The target was glutaredoxin 2 from Jonesia: MAASDALVVLYSRSTCPLCDDARATVERVCRDVGATWTEILIDDSPSLIAAFGEYVPVVEVGGVQQGFWHIDSQRLRRAVERSQPGG

The starting nanobody, numbered sequentially rather than by an antibody scheme, was: QVQLVESGGGLVQAGGSLRLSCAASGYTDSVNNYGWYRQAPGKERELVAGIELSNGFIYYADSVKGRFTISRDNAKNTVYLQMNSLKPEDTAVYYCAAFILQGYITAYWGQGTQVTVSS

Modelled complex:
Amino acid sequence: MAASDALVVLYSRSTCPLCDDARATVERVCRDVGATWTEILIDDSPSLIAAFGEYVPVVEVGGVQQGFWHIDSQRLRRAVERSQPGG
Amino acid sequence: QVQLVESGGGLVQAGGSLRLSCAASGYTDSVNNYGWYRQAPGKERELVAGIELSNGFIYYADSVKGRFTISRDNAKNTVYLQMNSLKPEDTAVYYCAAFILQGYITAYWGQGTQVTVSS
């Protein structure tokens, strides 16, 4: 798995109808709170496809899966703020 | 553990309707989302409709929007897919899925029910 050091990880696929909205939410929330984030396209990873390929997008904060499909911006913001010093 | 049993599939002429049911049992109090997926021969399984229980979010694939309706009864252990104005391209095995999110996602799948739409 090509995990990164970013606080927030968005797992997505190239054929993913809900991923554009999730990406927009992650980008906006992370910009607003100053958090690092990255996107991992799982298309070439058999283990990630097996793990959640049928219910992407998946958002992790600090390695904990916080949401999938519809990413609620307030829930994401709260999870990120709990994981940052000084919020 | 969650067990899911689909029913209501069958053969129907184009333009017709079917109602699929998904009976859930077991540890259903922790289910976060239900979804209906379908898999046509030679294709990957795709999400057709989904419902998030905590916030009421409902998703429909563009190919079925306006024709299919996902719903859940008051018992909250049975999920339905009302399929109207059926087309031959809706032919597939339809699967119910249940998802539990507790720091990681666990998915449970039913056995599938065949829907065949003749032209």

All structures and binding outcomes here were predicted by computer, not measured.

## Mutant 1: I51T and F99W

The I51T/F99W mutant, modelled in complex with the target, was seemingly a far weaker binder than its parent, the starting design. In CDR3, F99 had packed against the target's aromatic residues Y55, F68 and W69. Tryptophan reached the same three, but the binder's framework residue Y37 stopped packing on target E54. Position 51 in CDR2 only grazed target W69 with either side chain.

The larger ring may have crowded the aromatic patch, or threonine may have supported CDR2 less well. The two effects could not be separated, and neither mutation was kept.

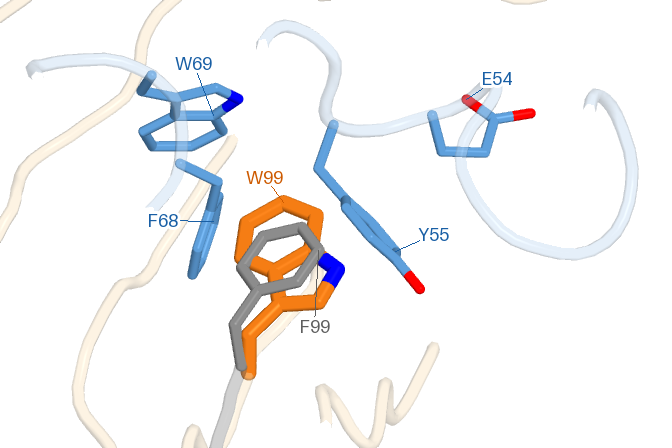
F99W near target E54, Y55, F68 and W69, with the old side chain in gray, the new one in orange and target residues in blue. Only one of the repeated predictions is pictured each time, with dashes for its possible hydrogen bonds; the description keeps to bonds found in a majority of the models.

## Mutant 2: Y59W

With Y59W, the nanobody was predicted to rank alongside the parent as a binder. Y59 in CDR2 lay against target P17 and L18, and tryptophan did the same. Either ring can offer a flat face to these nonpolar side chains, so the extra area apparently added little. Tyrosine stayed.

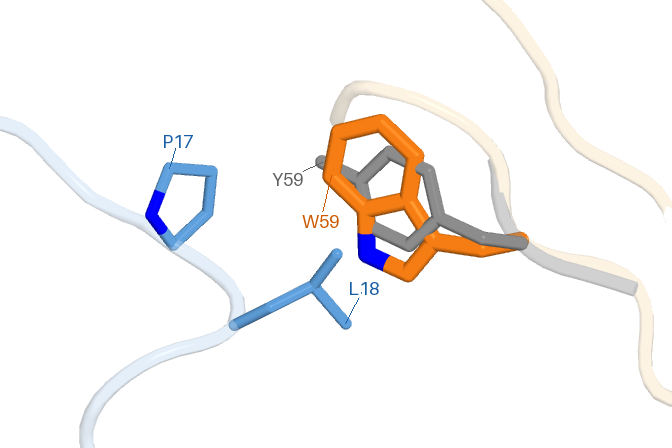
Y59W beside target P17 and L18.

## Mutant 3: F57L and G103Q

Against the target, the F57L/G103Q mutant was predicted to perform far worse than the parent. Leucine at CDR2 position 57 still rested on target H70. In CDR3, glutamine preserved the backbone-to-backbone hydrogen bond from position 103 to target Q65 and added packing on V64. Elsewhere, binder A107 met target Y55, while binder Y59 came off target P17.

These contacts did not readily explain so large a drop. The loop may have needed glycine's backbone freedom, or target H70 may have preferred an aromatic partner. Both mutations were discarded.

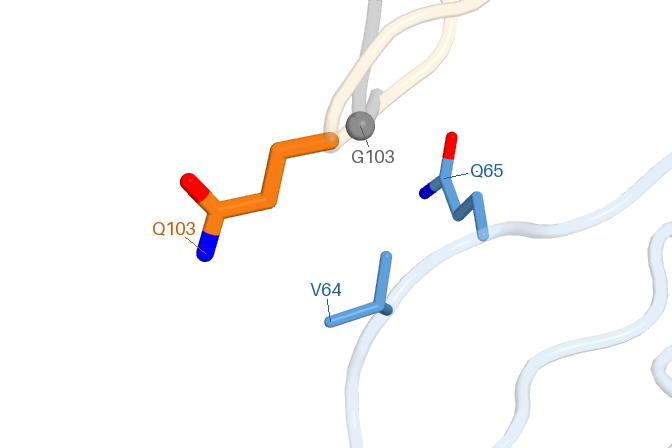
G103Q with target V64 and Q65.

## Mutant 4: N32S

Modelled with the target, the N32S mutant appeared to be a stronger binder than the parent. N32 in CDR1 had made no lasting contact with the target, and serine only brushed its F68. The gain belonged to this single mutation, but so faint a contact hardly explained it. Perhaps the smaller side chain let CDR1 settle more easily beside the aromatic patch. This mutant became the parent.

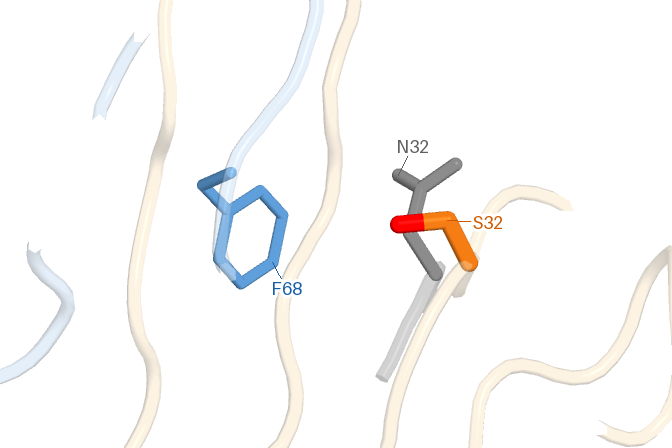
N32S next to target F68.

## Mutant 5: E52Y and I105T

With E52Y and I105T, the nanobody ranked far below the parent in predicted binding. E52 in CDR2 had scarcely reached target H70, whereas tyrosine packed on W69 and H70 and hydrogen-bonded to the backbone of F68 and H70. In CDR3, I105 had nestled among target Y55, V58, Q65 and F68. Threonine retained the backbone hydrogen bond to Q65 and added another bond to it, but packed only on F68. Packing also lapsed between binder Y37 and target E54, and between binder Y59 and target P17.

New hydrogen bonds largely replace bonds to water, so they plausibly could not repay the lost nonpolar packing. The parent was retained.

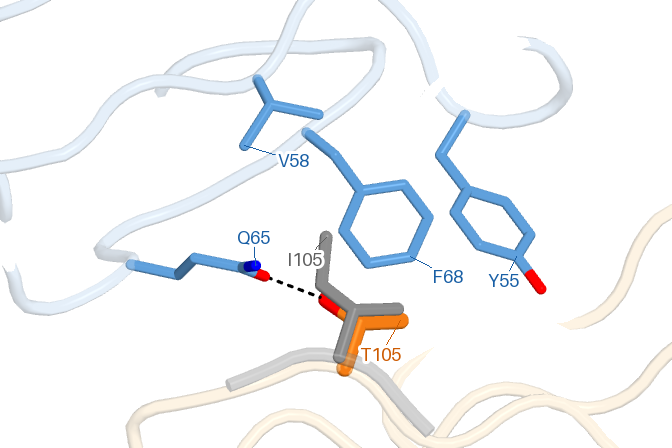
I105T among target Y55, V58, Q65 and F68.

## Mutant 6: N55S and F99L

Against the target, the N55S/F99L mutant performed better than the parent in the prediction. N55 in CDR2 had skimmed target H70 and D72, while serine made no consistent contact. Leucine at 99 held all three target partners, Y55, F68 and W69. Nearby, binder L101 gained packing on target Q66 and F68 relative to the parent, although binder Y37 no longer packed on target W69, nor binder I105 on target Q65.

Position 99 evidently did not need a ring. A smaller aliphatic side chain may have let CDR3 sit closer, though N55S could also have contributed. Both mutations were carried forward.

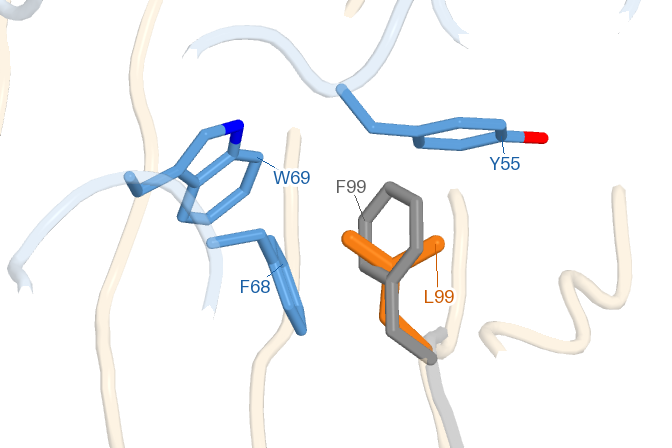
F99L against target Y55, F68 and W69.

## Mutant 7: G35L and G50E

The G35L/G50E mutant was, as modelled, a far weaker binder than the parent. G35 in CDR1 and G50 in CDR2 had each made marginal contact with target W69. The mutant could not be placed reliably on the target, so its contacts were unknown.

Having no side chains, the glycines may have left room for W69. Leucine or a charged glutamate could have filled that space or disturbed the nanobody itself. Both glycines stayed.

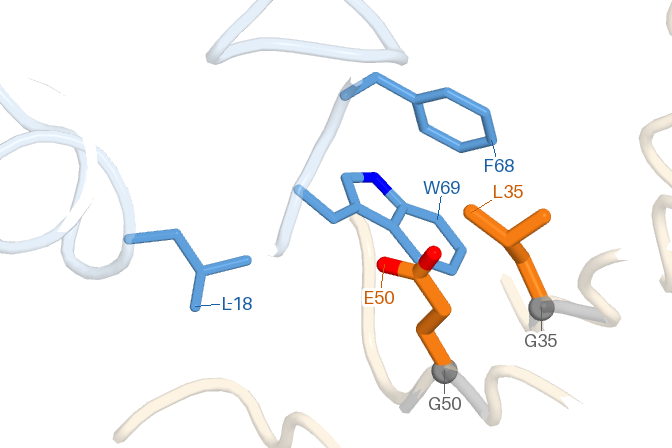
G35L and G50E laid onto the parent's pose, with target L18, F68 and W69.

## Mutant 8: Y104F

With Y104F, the nanobody's predicted binding was about level with the parent's. This CDR3 residue only brushed target Q65, with or without its hydroxyl, which suggested that the group did little at the interface. The mutation was not adopted.

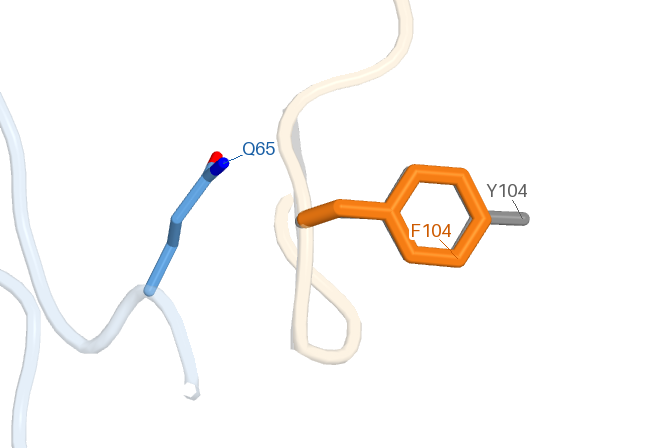
Y104F near target Q65.

## Mutant 9: G103T and I105Y

The G103T/I105Y mutant was predicted to fare far worse against the target than the parent. Position 103 lost its backbone hydrogen bond to target Q65 and had no stable contact left. Tyrosine at 105 gave up isoleucine's packing on target Y55, V58 and F68, along with the backbone bond to Q65, and merely grazed A51, F52 and Q65. In the framework, Y37 gained packing on target W69, and W109 packed on and hydrogen-bonded to target Y55.

This stretch of CDR3 seemed to have been dislodged, whether by tyrosine's bulk, threonine's restricted backbone or both. Neither mutation was kept.

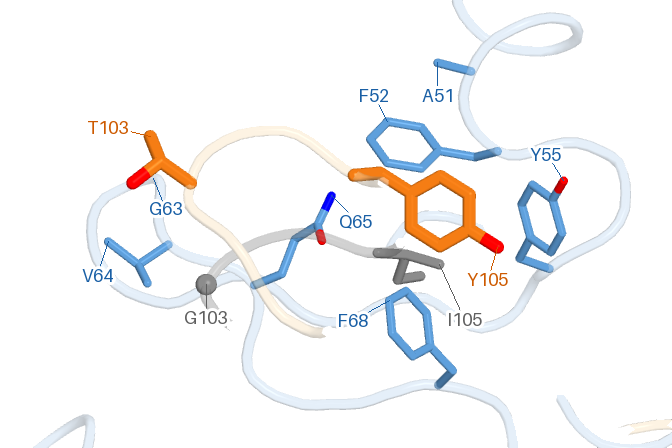
G103T and I105Y with target residues including A51, F52, Y55, Q65 and F68.

## Mutant 10: S32I and I105F

In the modelled complex, the S32I/I105F mutant looked like a much weaker binder than the parent. Isoleucine at 32 made only glancing contact with target F68 and R75. Phenylalanine at 105 kept the backbone bond to target Q65 and packed on Q65 and F68, but no longer on Y55 or V58. Binder N33 and L101 both lost their packing on target F68, and G103 lost its bond to target Q65. New packing of binder Y37 on target W69 and binder W109 on target Y55 did not compensate.

As with tyrosine, a ring at 105 probably fitted poorly and displaced its neighbours, although S32I may have shared the blame. The parent was unchanged.

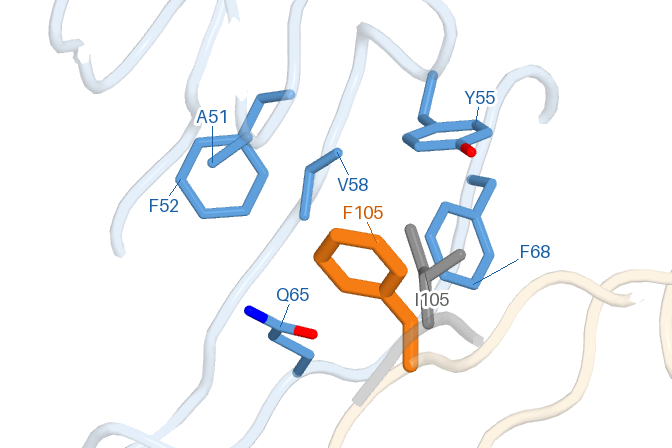
I105F with target A51, F52, Y55, V58, Q65 and F68.

## Mutant 11: Y34F and L101I

With Y34F and L101I, the nanobody was expected to bind about as well as the parent. Position 34 in CDR1 remained at the fringe of target W69. In CDR3, isoleucine at 101 covered target Q65, Q66 and F68 as leucine had, and also reached G67. This target strand seemed to accept either aliphatic shape, and the additional contact brought no evident benefit. Neither mutation was carried forward.

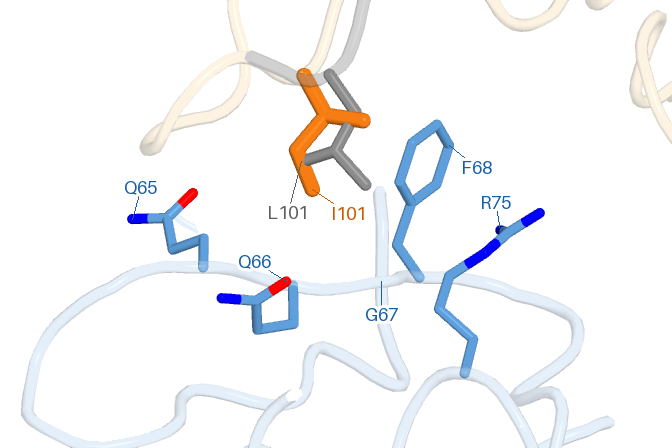
L101I with target Q65, Q66, G67, F68 and R75.

## Mutant 12: Y59R and G103S

Against the target, the computed performance of the Y59R/G103S mutant was worse than the parent's. Arginine at 59 stayed on target L18 and left P17, while adding packing on W69 and a hydrogen bond to the backbone of V56. Serine at 103 preserved the backbone bond to target Q65.

A flexible, charged side chain may have suited the nonpolar P17 and L18 less well than a ring. However, every mutant that replaced G103 had lost ground, so serine was also a suspect. Both mutations were dropped.

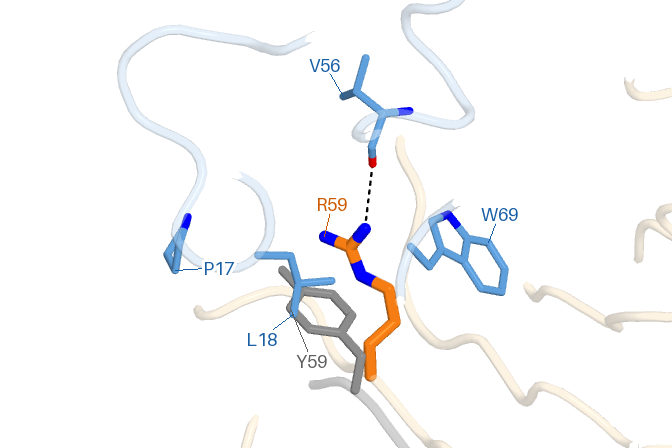
Y59R with target P17, L18, V56 and W69.

## Mutant 13: Y59F

The Y59F mutant, modelled on the target, was seemingly no different from the parent as a binder. Phenylalanine lay on target P17 and L18 just as tyrosine had. Together with Y59W, this implied that any of the three aromatic faces served and that the hydroxyl was dispensable. Y59 remained.

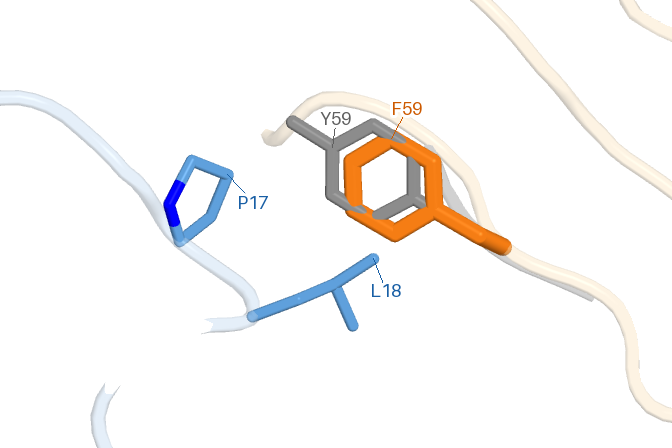
Y59F against target P17 and L18.

## Mutant 14: F57W and L99I

With F57W and L99I, the nanobody was predicted to rank above the parent as a binder. F57 had packed only on target H70, whereas tryptophan spanned L18, W69 and H70. Isoleucine at 99 kept leucine's contacts with target Y55, F68 and W69.

The broad indole ring, bridging a target helix and loop, offered the most visible explanation. A better fit of isoleucine was also possible, since neither mutation was tested alone. Both entered the new parent.

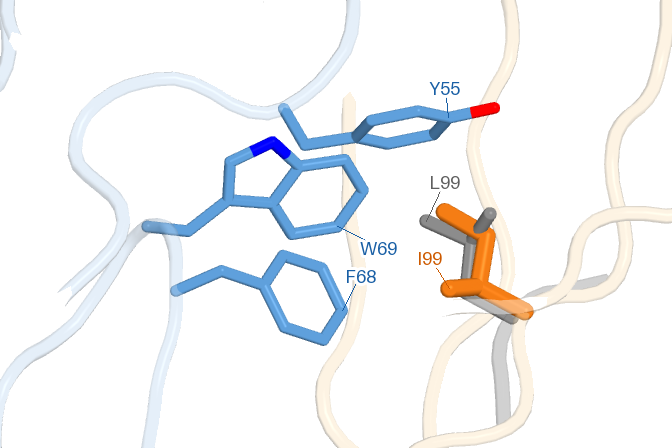
L99I among target Y55, F68 and W69.

## Mutant 15: Y104T

Against the target, the Y104T mutant was predicted to perform on par with the parent. Threonine, like tyrosine, made only slight contact with target Q65. Even the ring therefore seemed unnecessary here, although the residues on either side both bonded to the target. The parent kept Y104.

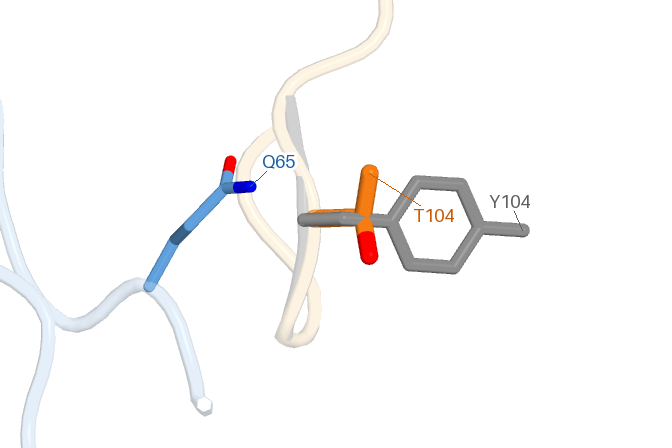
Y104T beside target Q65.

## Mutant 16: W57Y and I105L

The W57Y/I105L mutant, modelled in complex with the target, appeared to be a weaker binder than the parent. Tyrosine at 57 held target H70 but lost L18 and W69. Leucine at 105 reproduced the packing on target Y55, V58 and F68 and the backbone bond to Q65, and binder Y37 gained packing on target W69.

The smaller footprint at 57 was the likelier cause, though a subtle misfit of leucine could not be excluded. Neither mutation was kept.

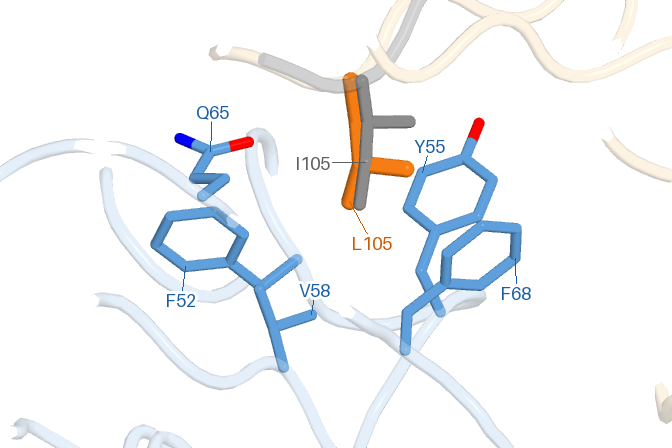
I105L with target F52, Y55, V58, Q65 and F68.

## The resulting design

The best design was mutant 14, which differed from the start by N32S, N55S, F57W and F99I. It ranked far above the starting nanobody in predicted binding, and its interface was modelled with confidence.

Its sequence was: QVQLVESGGGLVQAGGSLRLSCAASGYTDSVSNYGWYRQAPGKERELVAGIELSSGWIYYADSVKGRFTISRDNAKNTVYLQMNSLKPEDTAVYYCAAIILQGYITAYWGQGTQVTVSS

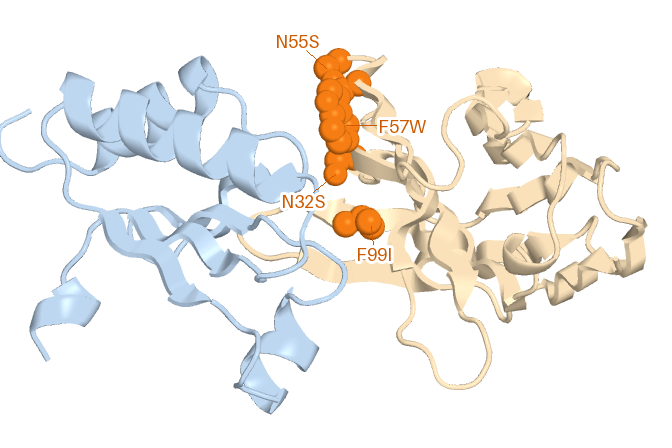
The whole final complex, with the target in pale blue, the binder in pale orange and the side chains that differ from the start as orange spheres.

## What the predictions favored

The predictions favored medium-sized aliphatic side chains in CDR3: isoleucine or leucine at 99 against target Y55, F68 and W69, either one at 101 along target Q65 to F68, and isoleucine at 105 against target Y55, V58 and F68. The backbones of G103 and I105 fastened this loop to target Q65.

In CDR2 they favored rings, with tryptophan at 57 spanning target L18, W69 and H70, and tyrosine, phenylalanine or tryptophan at 59 on target P17 and L18. Serine was preferred to asparagine at 32, while 104 tolerated change. Several unmutated binder residues completed the interface. N33 and L47 packed on target W69, A107 on target Y55, and Y37 and W109 on target E54, while E44 and R45 formed salt bridges with target R13 and E54, respectively.

The predictions argued against aromatic residues or threonine at 105, tryptophan at 99, a smaller side chain at 57, and replacing the glycines at 35, 50 and 103. Each of these warnings came from double mutants and so remained an inference. Overall, snug nonpolar packing with an undisturbed CDR3 backbone was favored over extra hydrogen bonds gained at its expense.